# Designing a nanobody against a DUF4174 domain protein

The target is a DUF4174 domain-containing protein from Bacteroidota.

Target sequence: MTFHNGLGQNLQSHKWNSRVILLFSDEFDSEKLQLQRTEIFSDPDGLKDRKLIVYTVLRSGYSKEPFKGEWIKSNQFASLKKSKEDFEVVLIGLDGMVKFRNDSLVPIQRIFDIIDGMPMRRLELKQKN

Starting nanobody, numbered sequentially along the chain: QVQLVESGGGLVQAGGSLRLSCAASGSTSNIKVMGWYRQAPGKQRELVAVILNGVLASYADSVEGRSTISSDNAKNTVYLQLSSLKPEDTAVYYCNAIQIPNRRTLGYKSYWGQGTQVTVSS

Predicted starting complex, target first:
């Protein structure tokens, strides 16, 4: 049995290239969303080192972070949200599978710790010396 | 424990520009988010622009391309430059600040200014 394409077209392009953080929120002006964005972008080098791409996903569309007004009207990520709350953080690994989700605020170090414990991440670190 | 004071509002002709300022005072350490909201009569308050960690700016669709948020961290001040103003930009504009004193727990406090009126006439 092949996997169904529950991943959107954009997520398939990230498979084996990048890890993905999806920030789900009903509205852009959500205080929780802005706090979470602030936490994630407090360590941009840490994001880059772990090949992390960040998307903010609203009911009205999504954008790749850091965005400069490039909102895409699409619901391609909608099926990946599982929480009934108006906020959810989802981490997608290199293999395209969900590795972590939480519907409350997440310190970025928690996401980094999860990634740093993965076999593919340990291999990346060995290859860097 | 943080006070926010807005200034720069007023009456302006359509097509004109305004620069709003918001100065933070008091215990201002660990202010991580500053932003501008607006509320027109009979409408809900809406986000206009936000700046994260003093550097990452984001804008609502309604003002994209017509506004610039910036900060002067030395003065604990955030600015909103509005241009190509339209009558529908008429609102009370509020400054917001979010202080995150402990990044381990992500506890926060949110503060609001008293607002400054912007009125755009045809």
């Amino acid at each position: 049995m092949t996997f169904h394409n529950g991943l959107g077209q954009n997520l398939q392009s990230h498979k084996w290239n990048s890890r993905v953080i999806l920030l789900f929120s009903d509205e852009f002006d959500s205080e929780k969303l802005q706090l979470q964005r602030t936490e994630i972008f407090s360590d941009p080098d840490g994001l880059k080192d772990r090949k992390l791409i960040v998307y903010t996903v609203l009911r009205s569309g999504y954008s790749k972070e850091p965005f400069k007004g490039e909102w895409i009207k699409s619901n391609q990520f909608a099926s990946l949200k599982k929480s009934k709350e108006d906020f959810e953080v989802v981490l997608i690994g290199l293999d395209g599978m969900v590795k972590f989700r939480n519907d409350s605020l997440v310190p970025i170090q928690r996401i980094f710790d999860i990634i740093d414990g993965m076999p593919m991440r340990r291999l990346e670190l060995k290859q860097k010396n | 424990q943080v006070q926010l004071v807005e200034s720069g509002g007023g009456l302006v002709q359509a097509g004109g520009s305004l620069r709003l300022s918001c100065a933070a005072s008091g215990s201002t350490s660990n202010i991580k988010v500053m932003g501008w909201y607006r509320q027109a009569p009979g409408k809900q308050r809406e986000l206009v622009a936000v700046i994260l960690n003093g550097v990452l700016a984001s804008y609502a669709d309604s003002v994209e391309g017509r506004s610039t948020i910036s900060s002067d961290n030395a003065k604990n001040t955030v600015y909103l430059q509005l241009s190509s103003l339209k009558p529908e930009d008429t609102a009370v504009y509020y400054c917001n600040a979010i202080q995150i004193p402990n990044r381990r727990t992500l506890g926060y406090k949110s503060y609001w200014g008293q607002g400054t009126q912007v009125t755009v006439s045809s």

All structures and outcomes here are computed predictions, not measurements.

## CDR2 and CDR3 at the target surface

The first candidate makes three replacements in the binder: Leu56 to Tyr, Ile100 to Leu and Leu106 to Val. Here they lower predicted binding. Originally, Leu56 rests against target Phe41 and Pro66, Ile100 against target Leu35, and Leu106 against target Glu39, Leu105, Val106 and Pro107. The candidate has no reliable modelled placement, so its contacts are unknown. Reshaping three nonpolar contacts at once may spoil the fit, and we keep the starting design.

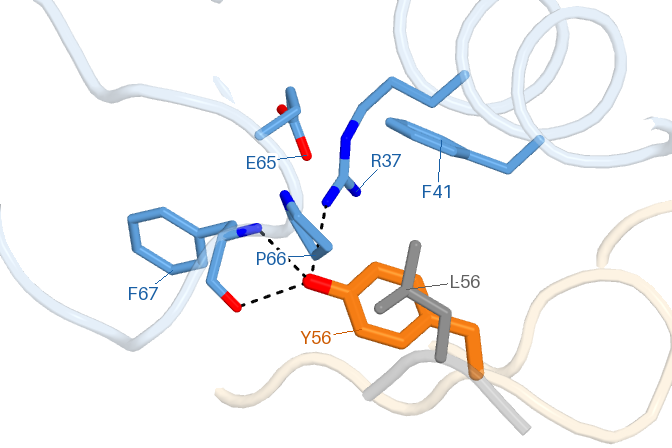
Leu56 to Tyr near target Arg37, Phe41, Pro66 and Phe67, with the old side chain gray, the new one orange and target residues blue. Dashes in these pictures mark polar contacts in a single prediction; only those that persist from model to model count as bonds in the text.

Next come Ser58 to Asn and Ile100 to Val. Predicted affinity for this pair is greatly improved. Like serine, Asn58 lies against target Phe28 and Phe67 and hydrogen bonds to target Arg37, while the shorter Val100 only grazes target Leu35. Binder Val33 moves from target Thr38 to Gln34, binder Leu56 leaves target Pro66, and binder Tyr108 loses its hydrogen bond to target Glu31. Asparagine's amide may suit a site that is both aromatic and polar, but the contacts do not explain so large a gain. Both replacements carry forward, with the credit unassigned.

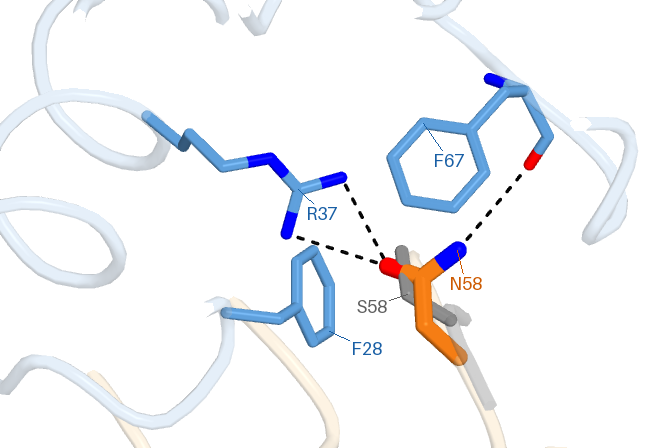
Ser58 to Asn beside target Phe28, Arg37 and Phe67.

Once Ile98 to Leu is introduced, the nanobody is predicted to become a much tighter binder. Both isomers pack against Glu31 and Leu35 on the target's helix, but with leucine, binder Tyr108 regains its hydrogen bond to Glu31. Leucine branches one carbon farther from the backbone, which may let it and the tyrosine settle better against the helix. This is now the best design so far.

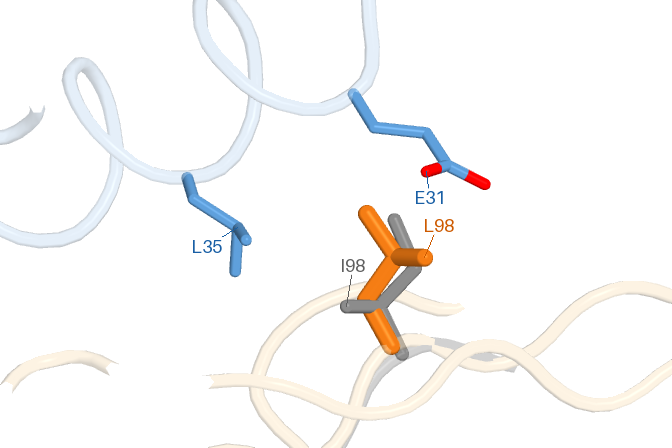
Ile98 to Leu beside target Glu31 and Leu35.

Together, Asn30 to Gly, Leu56 to Ile and Pro101 to Leu may make the binder more potent than the best design so far, according to the prediction. Binder positions 30 and 101 make no lasting target contact before or after. Ile56 keeps the contact with target Phe41, which binder Leu52 now also reaches. Adding a glycine and removing a proline could let the loops relax, although no individual effect is isolated here. All three replacements are kept.

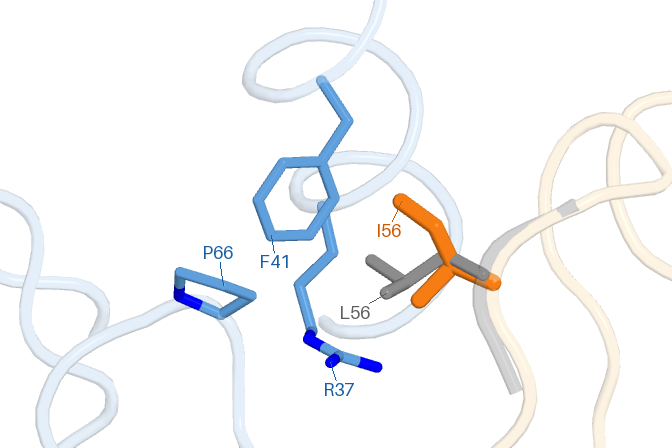
Leu56 to Ile near target Arg37, Phe41 and Pro66.

## The target helix and neighbouring loops

The next candidate combines Leu98 to Glu, Arg103 to Leu and Tyr108 to Lys. Here the replacements sharply lower predicted binding, and no dependable pose emerges. In the best design so far, Leu98 and Tyr108 cover target Glu31 and Leu35, Tyr108 also touches target Leu105, and Arg103 forms a salt bridge with target Glu39. Putting two charges on a largely nonpolar patch, one of them an acid beside Glu31, is a plausible cause. The candidate is dropped.

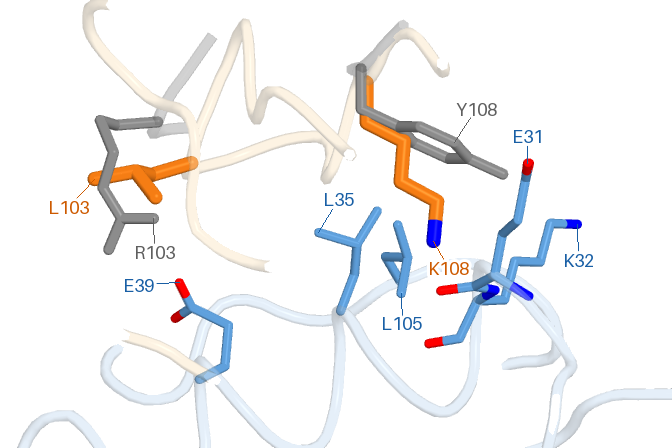
Tyr108 to Lys and Arg103 to Leu, overlaid on the earlier design's pose near target Glu31, Lys32, Leu35, Glu39 and Leu105.

With Asn58 to His and Leu106 to Ile, predicted affinity is compromised. By this stage Asn58 hydrogen bonds to both target Arg37 and the backbone of target Phe67. Histidine still lies against the target's Phe28 and Phe67 rings but makes neither bond. Ile106 retains leucine's partners, while binder Leu52 loses target Phe41. The missing hydrogen bonds are a likely cost, though the isoleucine may contribute. Neither replacement is kept.

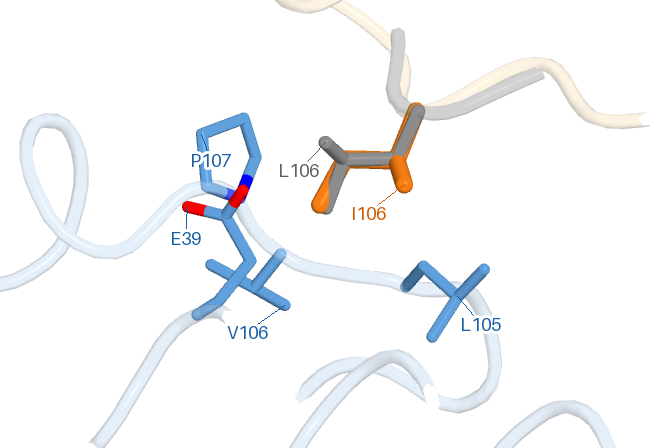
Leu106 to Ile beside target Glu39, Leu105, Val106 and Pro107.

Once Val100 to Phe and Leu106 to Phe are introduced, the nanobody is expected to become a far weaker binder. Val100 only brushes target Leu35, whereas Leu106 sits between target Glu39 and the loop from Leu105 to Pro107. The candidate cannot be placed with confidence. Two large rings may crowd this part of the interface, and we keep the smaller residues.

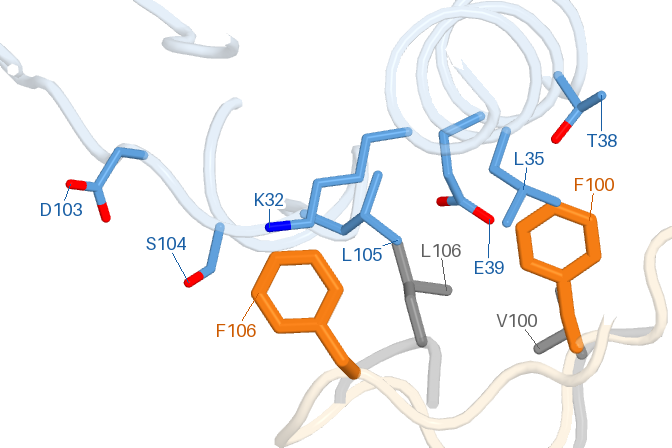
Leu106 to Phe and Val100 to Phe, overlaid on the earlier design's pose near target Lys32, Leu35, Thr38, Glu39 and Leu105.

Arg103 to Tyr may leave the binder about as potent as the best design so far, by prediction. The salt bridge with target Glu39 disappears, and tyrosine only skims target Pro107. That ion pair evidently contributes little, perhaps because water competes for both charges. With no gain, arginine stays.

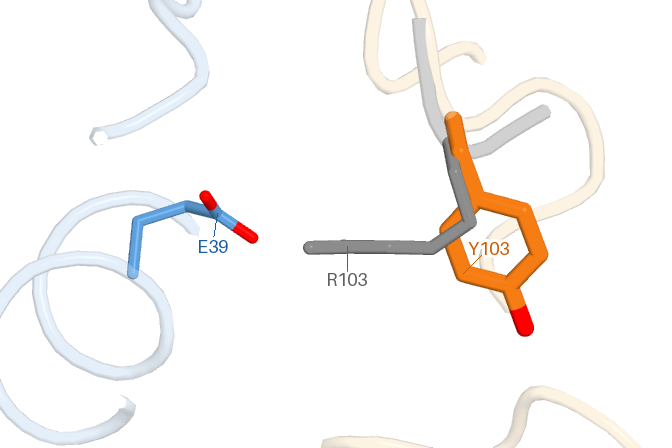
Arg103 to Tyr near target Glu39.

Here Arg103 to Lys keeps predicted binding roughly steady. Although lysine preserves the positive charge, it does not pair with target Glu39 and only lightly touches target Pro107. Two very different side chains now suggest that the salt bridge is dispensable in this background. Arginine again stays.

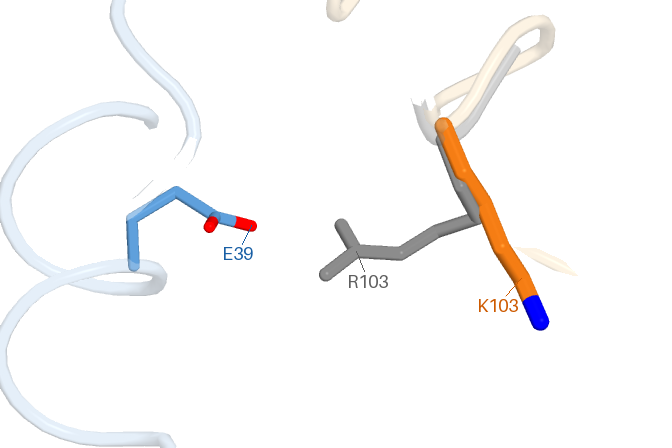
Arg103 to Lys near target Glu39.

For Leu98 to Met with Tyr108 to Asn, predicted affinity is severely compromised. Methionine still packs against target Glu31 and Leu35. Asn108 touches only Leu35, giving up tyrosine's hydrogen bond to Glu31 and its packing against Glu31 and target Leu105. The binder shifts, and its Val33 loses target Leu35. Asparagine is probably too short to do tyrosine's job, though methionine may share the blame. We discard both.

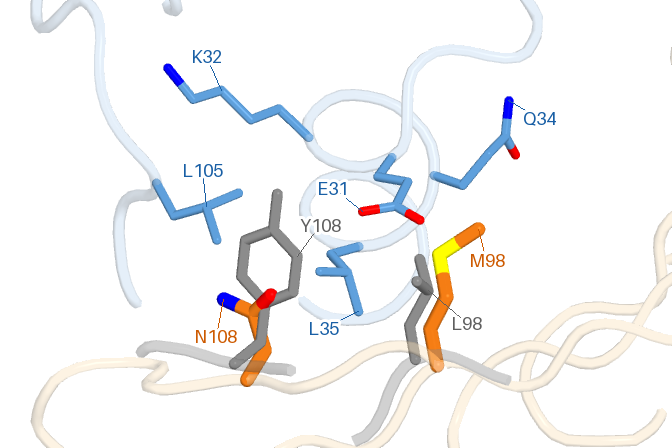
Tyr108 to Asn and Leu98 to Met near target Glu31, Lys32, Gln34, Leu35 and Leu105.

## Packing around CDR3 and CDR2

Once Leu106 to Phe is introduced alone, the nanobody is predicted to become a weaker binder. The ring meets the same target residues as leucine, namely Glu39, Leu105, Val106 and Pro107, and binder Asp61 gains a contact with target Met1. Since no partner is lost, the contacts do not explain the decline. A flat, rigid ring may simply fit less comfortably, so leucine stays.

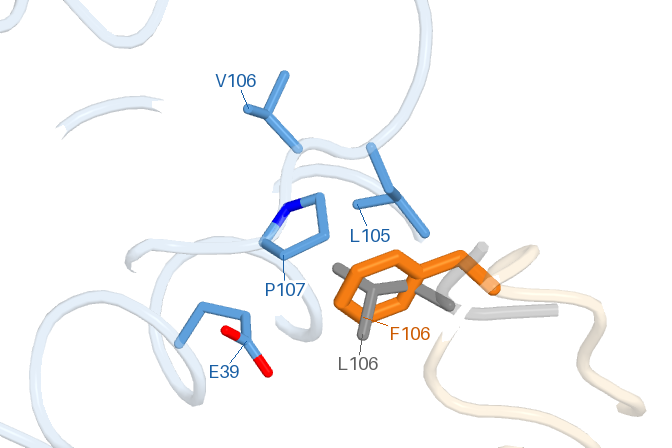
Leu106 to Phe beside target Glu39, Leu105, Val106 and Pro107.

Ile56 to Leu, a return to the starting residue, may leave modelled potency much as it is in the best design so far. Either isomer packs against target Phe41, although binder Leu52 loses its own contact with that ring. This suggests that the earlier three-part gain owes more to Gly30, Leu101 or both than to Ile56. Isoleucine is retained.

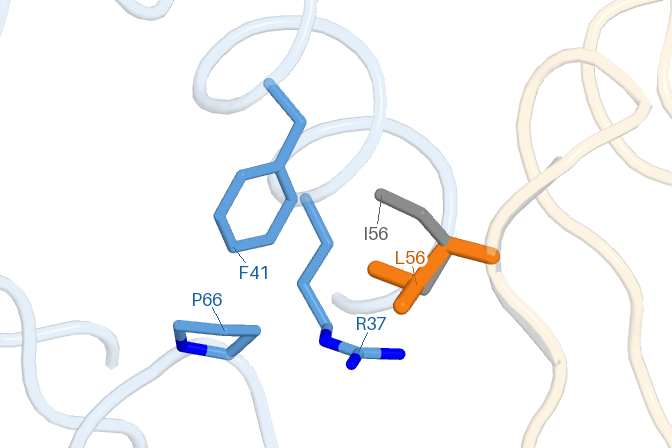
Ile56 to Leu near target Arg37, Phe41 and Pro66.

Another candidate pairs Arg103 to Lys with Leu106 to Phe. Here predicted binding falls steeply, with no trustworthy pose from which to read contacts. Both original residues touch target Glu39, one through its charge and the other by packing. Lysine alone is neutral and phenylalanine alone costs less than this, so the salt bridge may matter more once the neighbouring packing is disturbed. The pair is rejected.

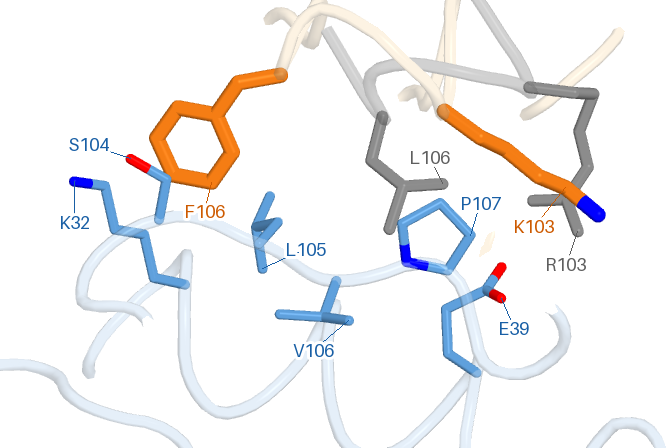
Leu106 to Phe and Arg103 to Lys, overlaid on the earlier design's pose near target Lys32, Glu39 and Ser104 through Pro107.

For Asn53 to Thr, predicted affinity is essentially unaltered. Asparagine packs against target Thr38 and hydrogen bonds to its backbone. Threonine keeps only the packing, and binder Lys32 also loses touch with Thr38. These lost contacts appear to be worth little, but nothing is gained and Asn53 remains.

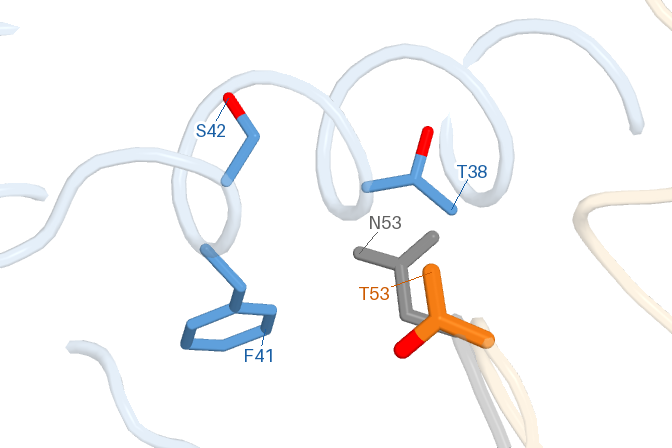
Asn53 to Thr near target Thr38, Phe41 and Ser42.

Once Leu98 to Thr and Leu106 to Phe are introduced, the model predicts a much weaker binder. Phe106 keeps leucine's partners, but Thr98 reaches only target Leu35 and no longer Glu31. Binder Tyr108 loses its hydrogen bond to that glutamate, and binder Val33 and Leu52 lose target Leu35 and Phe41, respectively. The drop exceeds that for Phe106 alone, suggesting that a short, polar residue at 98 supports the helix contact poorly. Neither replacement carries forward.

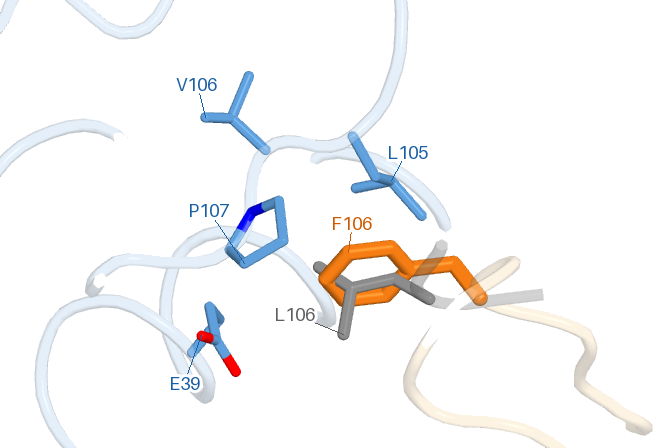
Leu106 to Phe beside target Glu39, Leu105, Val106 and Pro107.

Leu98 to Met with Arg104 to Lys may render the binder less potent, in the model, than the best design so far. Methionine keeps target Glu31 and Leu35, and either basic residue at 104 just brushes target Pro107. Farther away, binder Lys32 and Leu52 lose target Thr38 and Phe41, respectively. Flexible methionine may seat the binder less firmly than leucine, but the two effects cannot be separated, and both replacements are dropped.

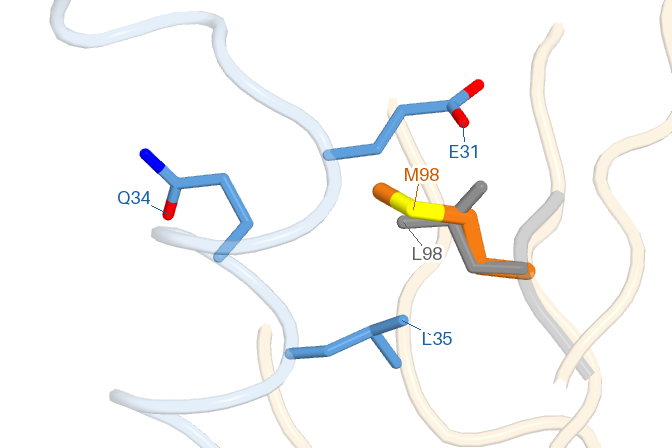
Leu98 to Met near target Glu31, Gln34 and Leu35.

## CDR1 and CDR2 against the helix

The next candidate carries Val33 to Thr, Leu52 to Arg and Arg104 to Lys. Here they greatly lower predicted binding. Thr33 trades packing against target Gln34 and Leu35 for a hydrogen bond to target Thr38. Leu52 spans target Arg37, Thr38 and Phe41, whereas Arg52 leaves Phe41, hydrogen bonds to target Gln34 and Thr38, and brings its positive charge close to Arg37. Lys104 still only grazes target Pro107.

Binder Val100 gains packing against target Leu35, but binder Lys32 and Asn53 lose their packing against Thr38, and binder Ile56 leaves Phe41. The new hydrogen bonds apparently cannot offset charge repulsion and lost nonpolar contact, so the candidate is set aside.

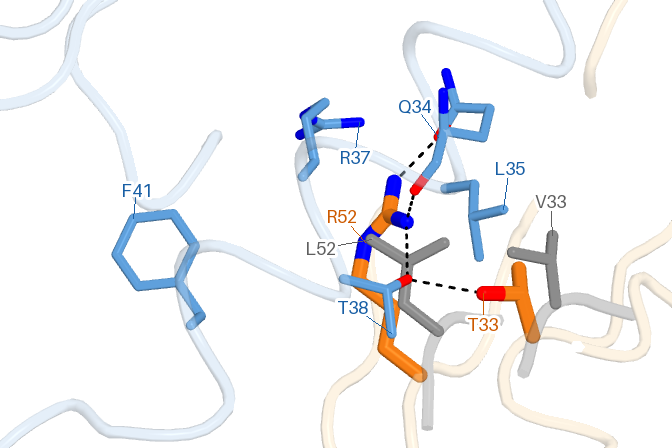
Leu52 to Arg and Val33 to Thr near target Gln34, Leu35, Arg37, Thr38 and Phe41.

For Leu52 to Tyr with Leu98 to Ile, predicted affinity is heavily compromised, and the binder's placement becomes uncertain. Reversing the earlier gain at 98, beside target Glu31 and Leu35, could account for much of this. Tyrosine may also be too bulky for leucine's place against target Arg37, Thr38 and Phe41, but that is not tested alone. Both leucines stay.

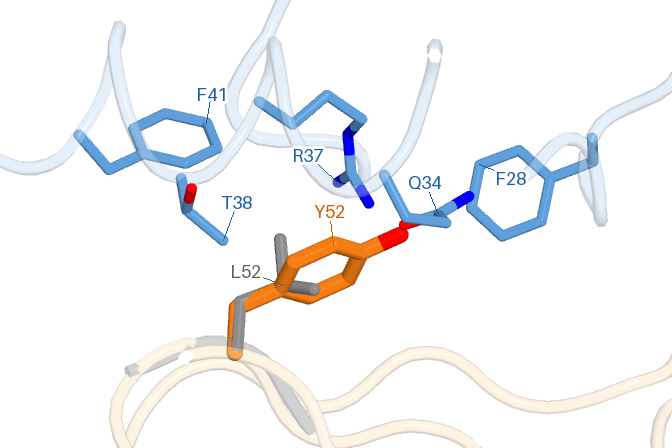
Leu52 to Tyr, overlaid on the earlier design's pose near target Phe28, Gln34, Arg37, Thr38 and Phe41.

## The interface as a whole

The best design overall is the fourth candidate, which differs from the start by Asn30 to Gly, Leu56 to Ile, Ser58 to Asn, Ile98 to Leu, Ile100 to Val and Pro101 to Leu. Its interface is modelled with confidence, and its predicted binding is far better than that of the starting design.

Final sequence: QVQLVESGGGLVQAGGSLRLSCAASGSTSGIKVMGWYRQAPGKQRELVAVILNGVIANYADSVEGRSTISSDNAKNTVYLQLSSLKPEDTAVYYCNALQVLNRRTLGYKSYWGQGTQVTVSS

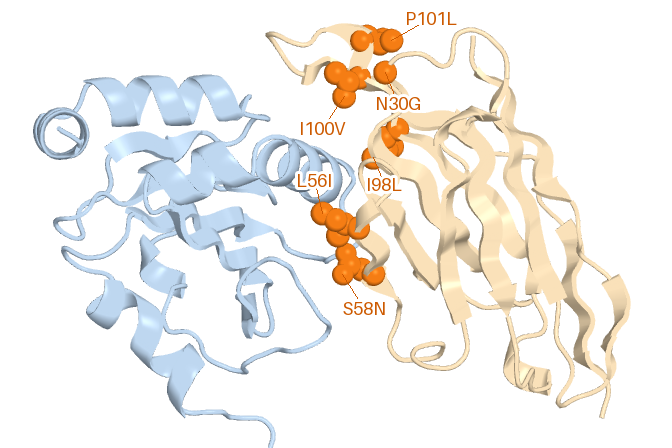
The final complex, with the target pale blue, the binder pale orange and side chains that differ from the start as orange spheres.

The predictions favor medium-sized nonpolar side chains along the target's helix. The clearest case is binder Leu98 against target Glu31 and Leu35, flanked by binder Tyr108, which both packs there and hydrogen bonds to Glu31. Binder Val33, Leu52 and either Ile or Leu at 56 cover the stretch from target Gln34 to Phe41.

At the target's loops, the predictions favor binder Leu106 against Leu105 through Pro107, and a compact polar residue, Asn58, that packs against Phe28 and Phe67 while hydrogen bonding to Arg37 and the Phe67 backbone. Binder Leu47 and Ser110 also touch the target, but their importance is untested. Binder positions 53 and 103 tolerate the single replacements tried.

The predictions argue against phenylalanine at binder position 106 and isoleucine at 98. On the less certain evidence of combined replacements, they also disfavor polar or flexible residues at 98, loss of the tyrosine at 108, histidine at 58, bulky rings at 52 or 100, and a positive charge beside target Arg37.